Student: The target is a SigE family RNA polymerase sigma factor from Micromonosporaceae: MTFEEYVHARGAALVRFARLLTGDDHRADDLVQEVLAKAYVRWRRISSADRPDVYVRRMLVNGNTSWWRRRSNRELSVAEVADRPSGADLGTNASERDFMWRLVTRLPPRQRAVLVLRYYEDLDDATIAEILDCSPVTVRTTALRALAILRDRYRAFEPIMGGNRD

The starting nanobody, numbered sequentially along its chain, is: QVQLQESGGGLVQAGGSLRLSCAASGSTLSNKGMGWYRQAPGKQRELLASINVFGITKYADSVKDRFTISRDNAKNTVYLQINSLKPEDTAVYYCNSERLLSGPGEGGYWGQGTQVTVSS

Here is the predicted structure of the unmutated complex.
């Protein structure tokens, strides 16, 4: 598979993953451009790997982690969860999607990466561990912690209409 | 590859009940968003019930109090209990594994559907 064929087949998915990973469309585009430029140079090695898409996703995760490290050196204040005012009768799927996205984008980068890979990309824990260079147990525990934070924040701001709890 | 398979449909008299099942292979359904939909001929597919990653359930007003979504993690299966069936409930019923951040029905995986037919 050529680099051009890979980008054609997977490019849209990589951009979508980067947007969810970074929480910012501009940063996502920059991250994808940087990673694809590096992948192009190394494409013979990457394409000979058992799972080239896992390799490229690892490059995206690592690149995003480096960005967060640089940003944390400039600002140390804890950001509050962005409030989305609960509008009466907001039962639309788009409204809940936007709310959940705001919650996810405020998680620490490792927790966000795990949730996106596990629940958006629907990868198994072994594959995620390979992408993140950790153990499947670490993936599971990180996912559970991230879900607990999201659950608490979701319940604090959940729209009244259309929701059933259990 | 994730595959979803619905079962439990069939012919039932008005007022009857069925339990639909959605079994998954290739992925674990625990802590995933799941939804049940139906589509009658000539109509758009409609969302009936959902259970999100936190276990919070939602129901369409048209089926509220008659339908119940549940999940059995040991069997990797999601159920839809459908009670007090009416002829207008006749449709193909689908399950969907939702993606986080995509909203119900906007991605993920779909089953092939199971036919439910309610006679007068």
């Amino acid at each position: 598979m050529t680099f051009e064929e890979y980008v054609h087949a997977r490019g849209a998915a990589l951009v979508r993953f980067a947007r969810l990973l970074t929480g910012d469309d501009h940063r996502a585009d920059d991250l994808v451009q940087e990673v694809l430029a590096k992948a192009y140079v190394r494409w013979r090695r990457i394409s000979s790997a058992d799972r080239p898409d896992v390799y490229v996703r690892r490059m995206l995760v690592n690149g995003n982690t480096s960005w967060w490290r640089r940003r944390s050196n400039r600002e140390l204040s804890v950001a509050e969860v962005a409030d989305r005012p609960s509008g009466a009768d907001l039962g639309t799927n788009a409204s809940e999607r936007d709310f959940m996205w705001r919650l996810v984008t405020r998680l620490p980068p490792r927790q966000r990466a795990v949730l996106v890979l596990r629940y958006y990309e629907d990868l198994d824990d072994a594959t995620i561990a390979e992408i993140l260079d950790c153990s499947p147990v670490t993936v599971r525990t990180t996912a559970l912690r991230a879900l607990a934070i999201l659950r608490d924040r979701y319940r604090a701001f959940e729209p009244i209409m259309g929701g059933n709890r259990d | 590859q994730v595959q979803l398979q619905e079962s439990g449909g069939g012919l039932v008299q008005a007022g009857g009940s069925l339990r639909l099942s959605c079994a998954a292979s290739g992925s674990t359904l625990s802590n995933k968003g799941m939804g049940w939909y139906r589509q009658a001929p000539g109509k758009q597919r409609e969302l009936l019930a959902s259970i999100n990653v936190f276990g919070i359930t939602k129901y369409a007003d048209s089926v509220k109090d008659r339908f119940t979504i549940s999940r059995d993690n040991a069997k990797n299966t999601v159920y839809l209990q459908i009670n007090s069936l009416k002829p207008e409930d006749t449709a193909v019923y689908y399950c969907n594994s939702e993606r986080l951040l995509s909203g119900p029905g906007e991605g993920g995986y779909w089953g092939q559907g199971t036919q439910v037919t309610v006679s007068s």

Tutor: All structures and changes in binding here are computed predictions, not measurements.

Student: The first candidate makes the binder mutations S50Y, K58R and S102D. S50 has no stable contact, K58 forms a salt bridge with target E96, and S102 grazes target R97 and Y120. Is this variant predicted to be a stronger binder?

Tutor: Yes, stronger in the prediction, so it becomes the incumbent. Y50 rests against target E96, while R58 gives up the salt bridge and D102 stays peripheral. Binder R99 loses its hydrogen bond to the backbone of target Y120. The tyrosine's added packing may help, but the mutations cannot be credited separately.

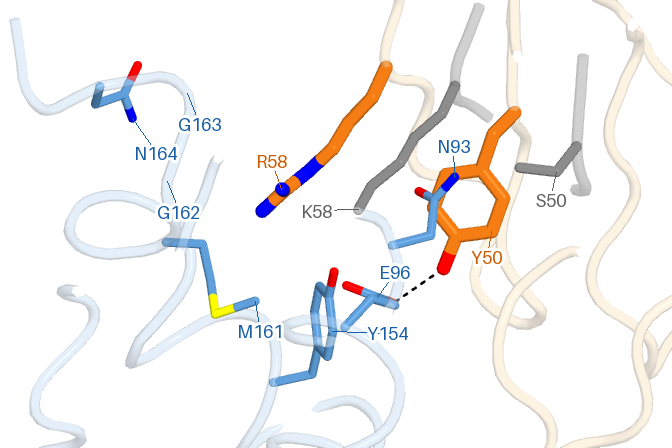
K58R and S50Y near target E96, Y154 and M161, with old side chains gray, new ones orange and target residues blue. The close-ups each come from a single predicted structure, whose polar contacts are dashed; the text follows the consensus of the predictions, so the two can differ.

Student: Binder N31 lies against target Y119, and L101 nestles among target L20, M100, W101, V104 and Y120. Is N31S with L101K a predicted gain in affinity?

Tutor: No, predicted affinity drops sharply, and the incumbent stays. No reliable pose emerges, so the new contacts are unknown. Putting a charged lysine among those hydrophobic side chains is the likelier problem.

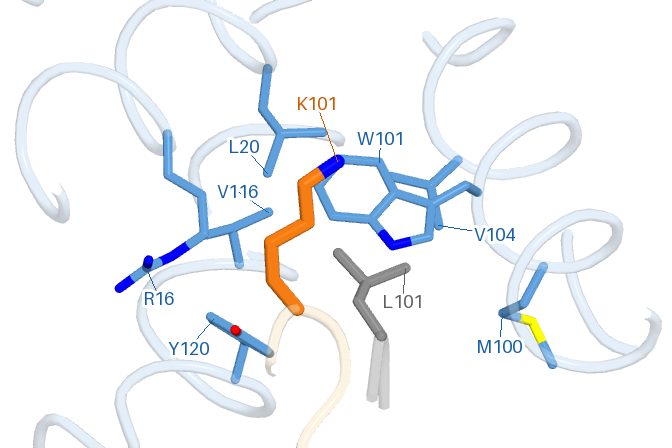
L101K, overlaid on the earlier pose, among target L20, M100, W101 and V104.

Student: Next come N52I, F54Q and P104N. N52 hydrogen-bonds to target E96 and Y154, F54 sits among target M100, L147, L150, R151 and Y154, and P104 touches target N93. Is this modelled as stronger or weaker than the incumbent?

Tutor: Much weaker, with no dependable bound arrangement in the prediction. Polar glutamine probably replaces the phenyl ring poorly in that largely nonpolar site, though losing the hydrogen bonds of N52 could also contribute.

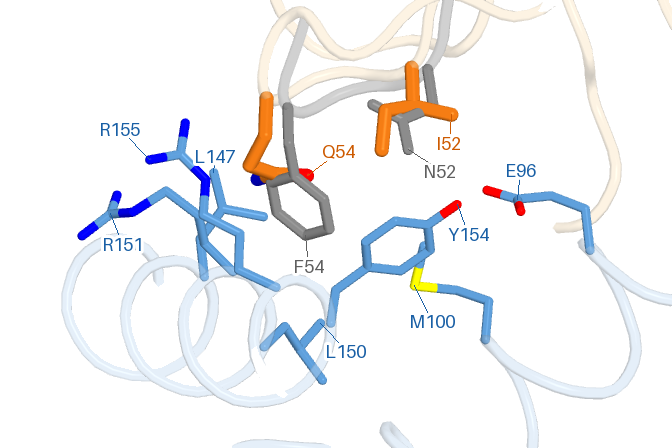
F54Q and N52I, overlaid on the earlier pose, near target E96, M100, L150 and Y154.

Student: Binder S27 hydrogen-bonds to target D122, and I56 leans on target Y154. Is the S27A, I56N candidate predicted to bind less well than the incumbent?

Tutor: Yes, less well, so it is dropped. A27 has no lasting contact, and N56 only skims the target. Binder N31 gains a hydrogen bond to target Y119, but F54 loses target L147 and binder L100 loses target M100. Each mutation removes an interaction, so either could be responsible.

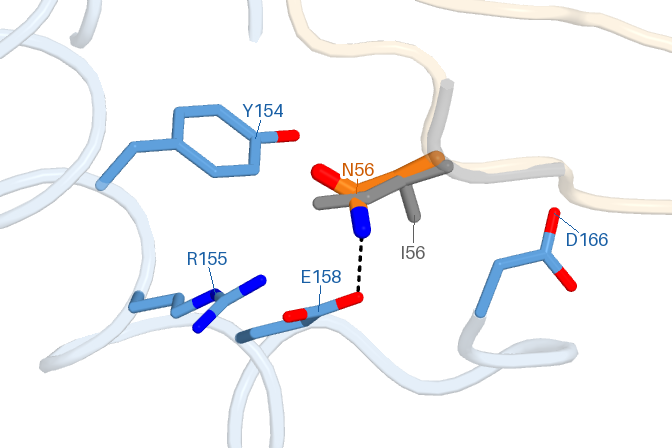
I56N beside target Y154, R155, E158 and D166.

Student: Binder D102 only brushes target R97 and Y120, as G103 does target N93 and R97. With D102L and G103R, how would the binder be expected to fare?

Tutor: Likely far worse than the incumbent, and without a trustworthy pose. Such light contacts hardly explain that. One possibility is that removing a negative charge and adding a positive one is unfavorable near target R16 and R97.

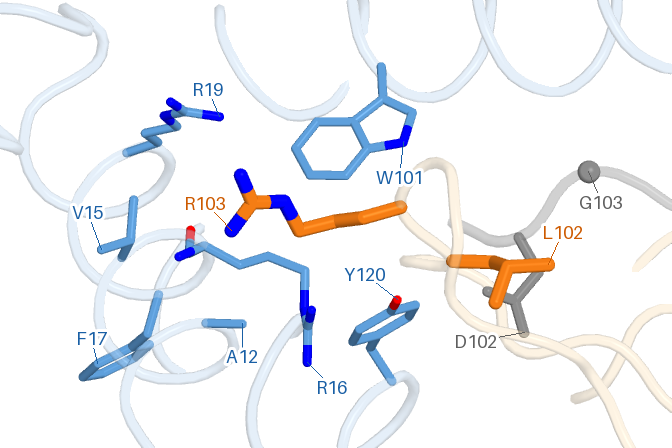
G103R and D102L, overlaid on the earlier pose, near target R16, R19, W101 and Y120.

Student: F54I and L101R alter the binder's ring beside target L150 and its leucine beside target V104. Should I expect a boost in binding?

Tutor: No, expect a steep decline. The binder cannot be placed with confidence. Arginine probably suits the hydrophobic patch no better than lysine does, and isoleucine may not fill the ring's space.

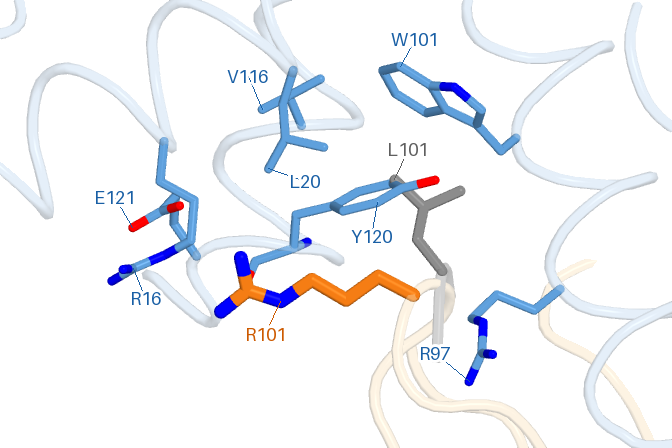
L101R with target L20, W101, V116 and Y120.

Student: Another candidate combines F54A and L101D, at those same hydrophobic sites, with L100M. Binder L100 contacts target M100 and Y119. Is it a stronger binder in the prediction?

Tutor: No, it is predicted to be far weaker, and its pose is uncertain. Alanine removes the ring and aspartate brings charge into nonpolar surroundings, either of which could account for it. Any effect of L100M is hidden.

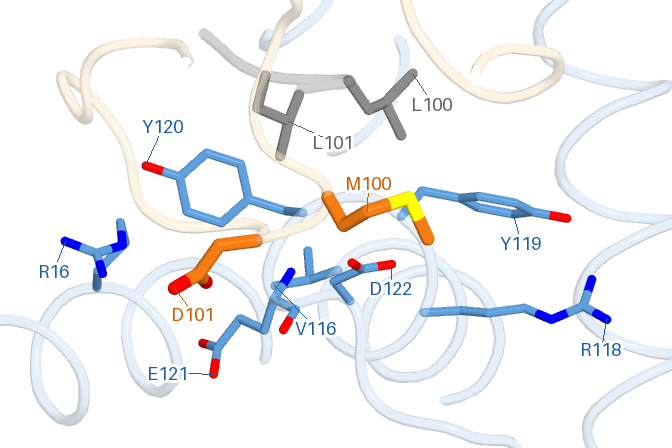
L101D and L100M, overlaid on the earlier pose, near target V116, Y119 and Y120.

Student: Binder R99 lies along target Y120, and E106 forms a salt bridge with target R97. Do R99I and E106Y raise computed affinity?

Tutor: No, they greatly reduce it, leaving no convincing modelled complex. Tyrosine cannot keep the charge pairing, and isoleucine lacks arginine's reach. This part of the target may need polar partners.

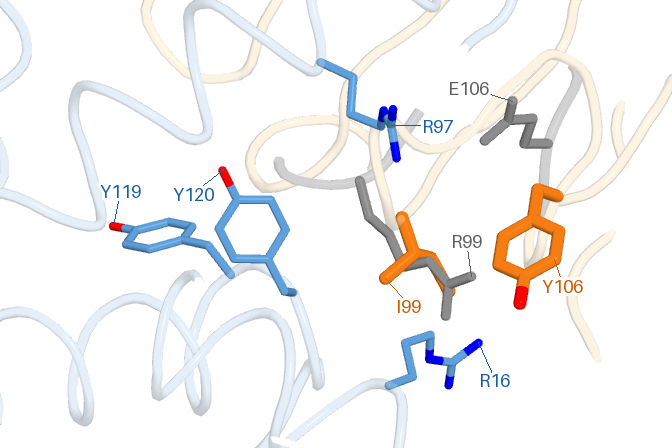
R99I and E106Y with target R16, R97, Y119 and Y120.

Student: What about F54Y with L100P? F54 sits against target L147, L150 and their neighbors, and L100 against target M100 and Y119. Is the prediction stronger or weaker than for the incumbent?

Tutor: Far weaker, with no settled pose to inspect. The added hydroxyl may fit the ring's site badly. Proline also removes a backbone hydrogen-bond donor and could distort the binder's CDR3 loop.

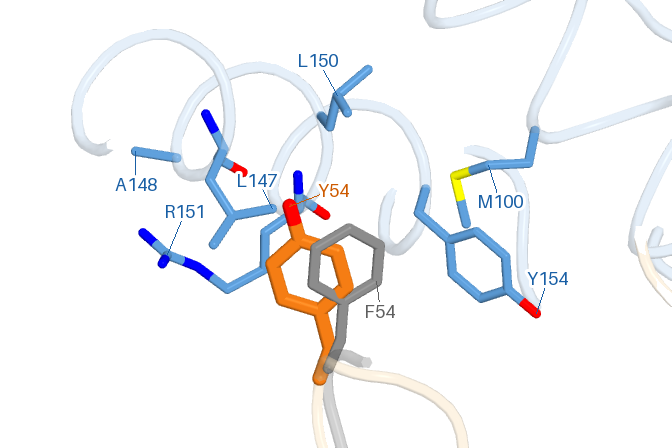
F54Y, overlaid on the earlier pose, among target M100, L147, L150 and Y154.

Student: Binder D102 is at the edge of target R97 and Y120, and P104 rests on target N93. Is D102Q with P104Y expected to bind less well?

Tutor: Yes, predicted binding is weaker, and the incumbent holds. The new contacts cannot be trusted, so the cause is unclear, though a bulky tyrosine might be awkward in this loop.

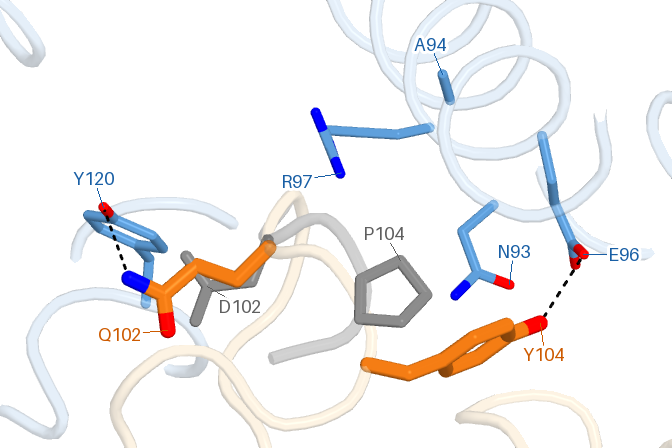
P104Y and D102Q near target N93, E96, R97 and Y120.

Student: Now L100M comes with G103L. Binder L100 touches target M100 and Y119, while G103 scarcely reaches target N93 and R97. How would this candidate fare in the prediction?

Tutor: Likely better, and it becomes the incumbent. The new methionine keeps leucine's partners, and L103 reaches target R16 and L20. Binder E98 gains a salt bridge with target R97, and R99 regains its bond to the backbone of target Y120. Binder L101 trades target L20 and M100 for L115, while F54 loses target Y154. The added leucine packing and the loop's adjustment plausibly explain the gain.

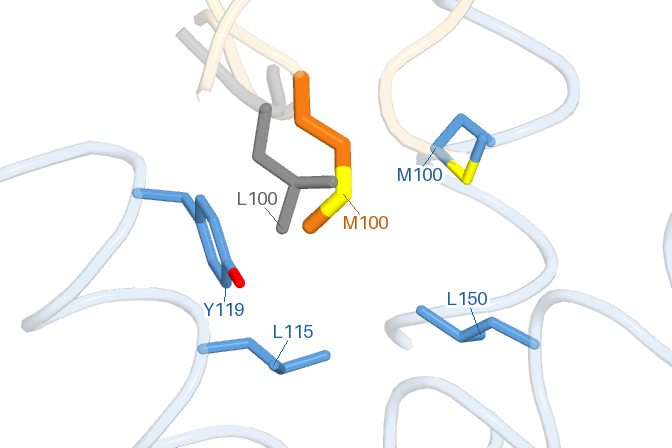
Binder L100M against target M100, L115, Y119 and L150.

Student: Binder F54 now contacts target M100, L147, L150 and R151, and L101 contacts target V104, L115 and V116. Should I expect F54Y with L101R to boost binding?

Tutor: No, expect a large decline, with no credible pose. Charge at binder position 101 is again a suspect, although the tyrosine's share cannot be separated out.

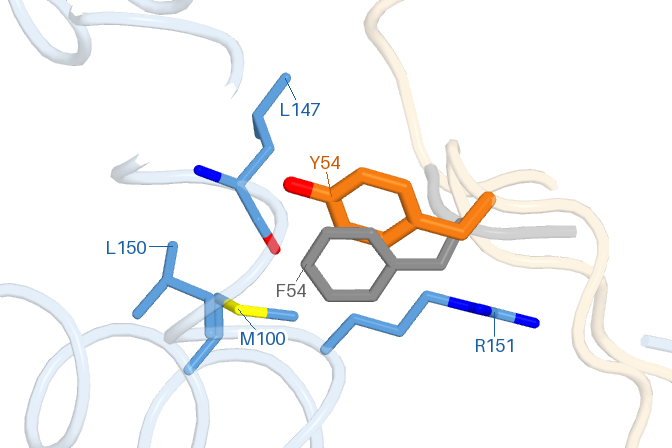
F54Y, overlaid on the earlier pose, beside target M100, L147, L150 and R151.

Student: Binder N52 now only grazes target E96 and Y154, and G55 has no consistent partner. Is the N52S, G55S candidate a stronger predicted binder?

Tutor: No, it is predicted to be weaker. S52 and binder F54 both pick up contact with target Y154, and S55 stays unengaged, so the contacts don't explain the loss. Perhaps the loop needs glycine's backbone freedom.

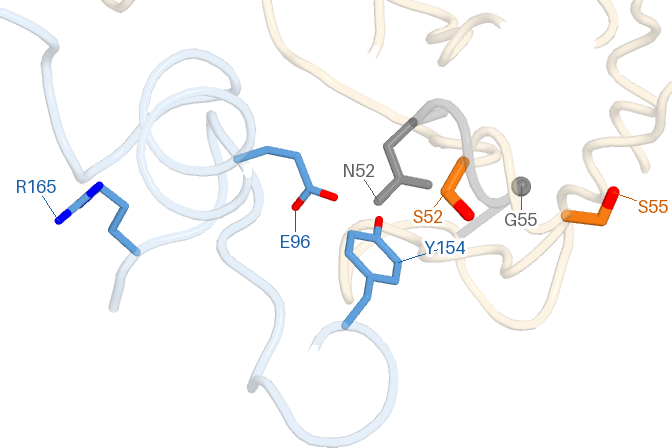
N52S and G55S near target E96, Y154 and R165.

Student: N52V changes that same lightly engaged asparagine, and L101V shortens the leucine against target V104, L115 and V116. Is the pair a computed gain in affinity?

Tutor: Yes, computed affinity improves, and both mutations carry forward. V52 meets target Y154, while V101 keeps leucine's partners and adds target Y119 and Y120. Binder F54 swaps target L147 for Y154, and D102 and P104 settle against target Y120 and W101, respectively. Hydrogen bonds to target N93 and Y120 are lost. Compact nonpolar side chains may let the loops fit more closely.

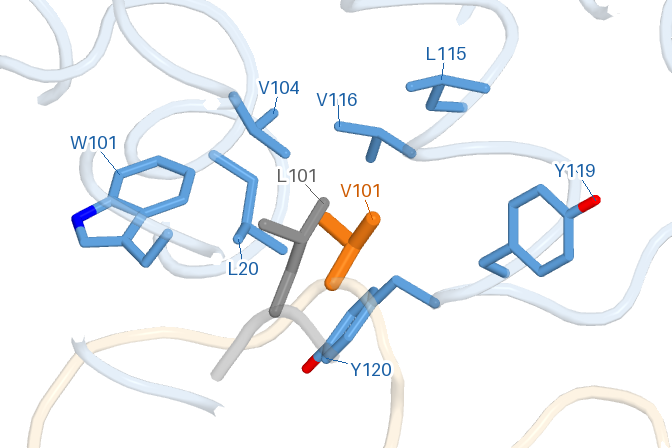
L101V among target V104, L115, V116, Y119 and Y120.

Student: Consider K32Y, D102L and P104K. K32 forms a salt bridge with target D122, D102 contacts target R97 and Y120, and P104 contacts target W101. Is this predicted to be stronger or weaker than the incumbent?

Tutor: Stronger, and it takes over as incumbent, with a shifted pose. Y32 hydrogen-bonds to target D122, but L102 hardly meets the target and K104 has no regular partner. Binder F54 and R58 gain hydrogen bonds to target R151 and F157, and R99 gains a salt bridge with target D122, although V101 loses target L115 and V116. The benefit may come from that repositioning. Evidently D102L is tolerable in this setting.

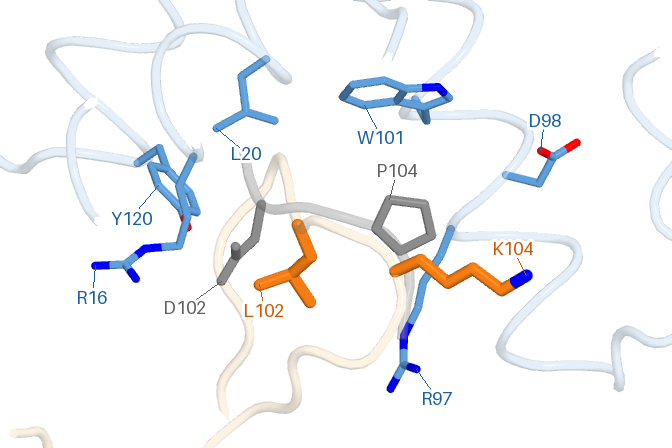
D102L and P104K near target R97, W101 and Y120.

Student: Binder F54 lies among target M100, L150, R151 and Y154, its backbone bonded to R151, and E98 pairs with target R97. Is F54L with E98L modelled to bind less well?

Tutor: Yes, much less well, and no clear pose is predicted. E98L removes the charge needed for the salt bridge, and leucine, though hydrophobic, may not reproduce a flat ring's fit.

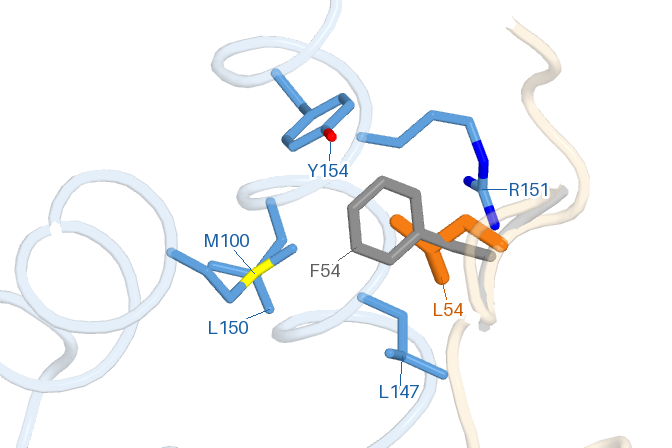
F54L, overlaid on the earlier pose, among target M100, L150, R151 and Y154.

Student: Binder N31 touches target Y119, and Y32 bonds to target D122. Y50 covers target E96 and M161 and hydrogen-bonds to target Y154. How would N31L, Y32L and Y50S be expected to fare?

Tutor: Likely far worse than the incumbent. The pose moves, leaving L31 and S50 with only glancing contacts, while L32 finds target M100 and Y120. Binder R99 loses its hydrogen bond and salt bridge. New contacts elsewhere apparently cannot repay those losses and the removal of the tyrosines.

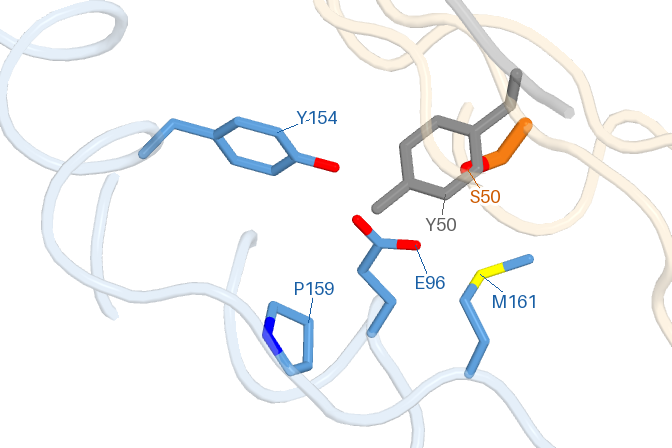
Y50S beside target E96, Y154, P159 and M161.

Student: Binder Y32 hydrogen-bonds to target D122, and V52 sits against target Y154. Should I expect Y32K with V52L to boost binding?

Tutor: No, expect a severe decline, without a reliable pose. Earlier incumbents carry K32, so crowding by the larger leucine is the likelier cause, though lysine might no longer suit the shifted pose.

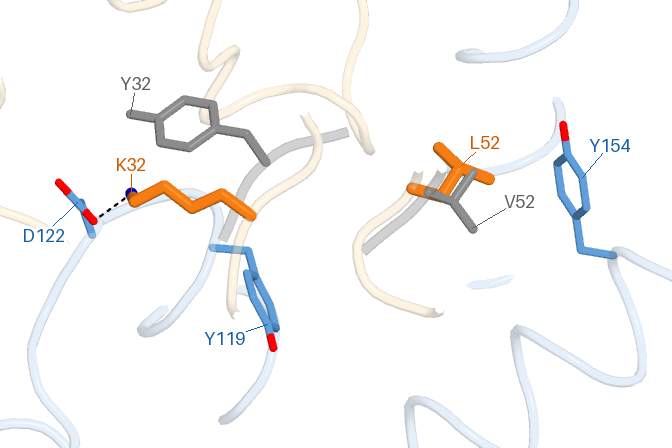
V52L and Y32K with target Y119, D122 and Y154.

Student: Which design is best overall?

Tutor: The incumbent carrying K32Y, S50Y, N52V, K58R, L100M, L101V, S102L, G103L and P104K. It is predicted to bind far better than the start, with a confidently modelled interface: QVQLQESGGGLVQAGGSLRLSCAASGSTLSNYGMGWYRQAPGKQRELLAYIVVFGITRYADSVKDRFTISRDNAKNTVYLQINSLKPEDTAVYYCNSERMVLLKGEGGYWGQGTQVTVSS

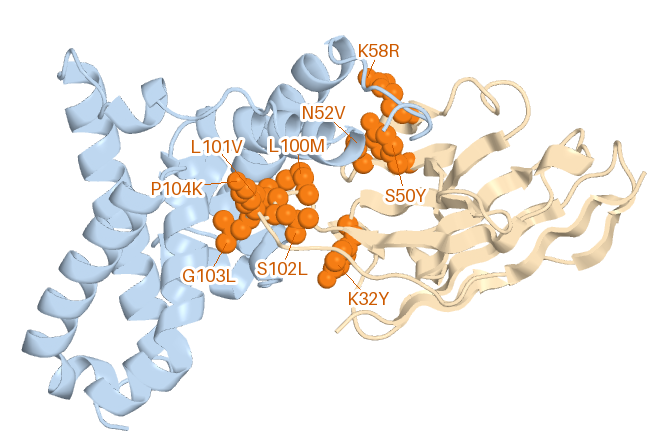
The whole final complex, with the target pale blue, the binder pale orange and side chains that differ from the start as orange spheres.

Student: What does this target want from a binder?

Tutor: The predictions favor a closely fitted hydrophobic core. That means phenylalanine at binder position 54 against target M100, L150, R151 and Y154, and valine or leucine at 101 near target V104. Around them, they favor methionine at 100 beside target Y119, leucine at 103 beside target R16 and L20, and binder Y50, V52 and I56 around target Y154. They also favor polar partners, with binder E98 facing target R97, and binder R99 and Y32 facing target D122.

They argue against charge at binder position 101, replacing F54, proline at 100, enlarging V52, or stripping out the charged partners of target R97. Since every candidate combines mutations, each single-position preference remains an inference.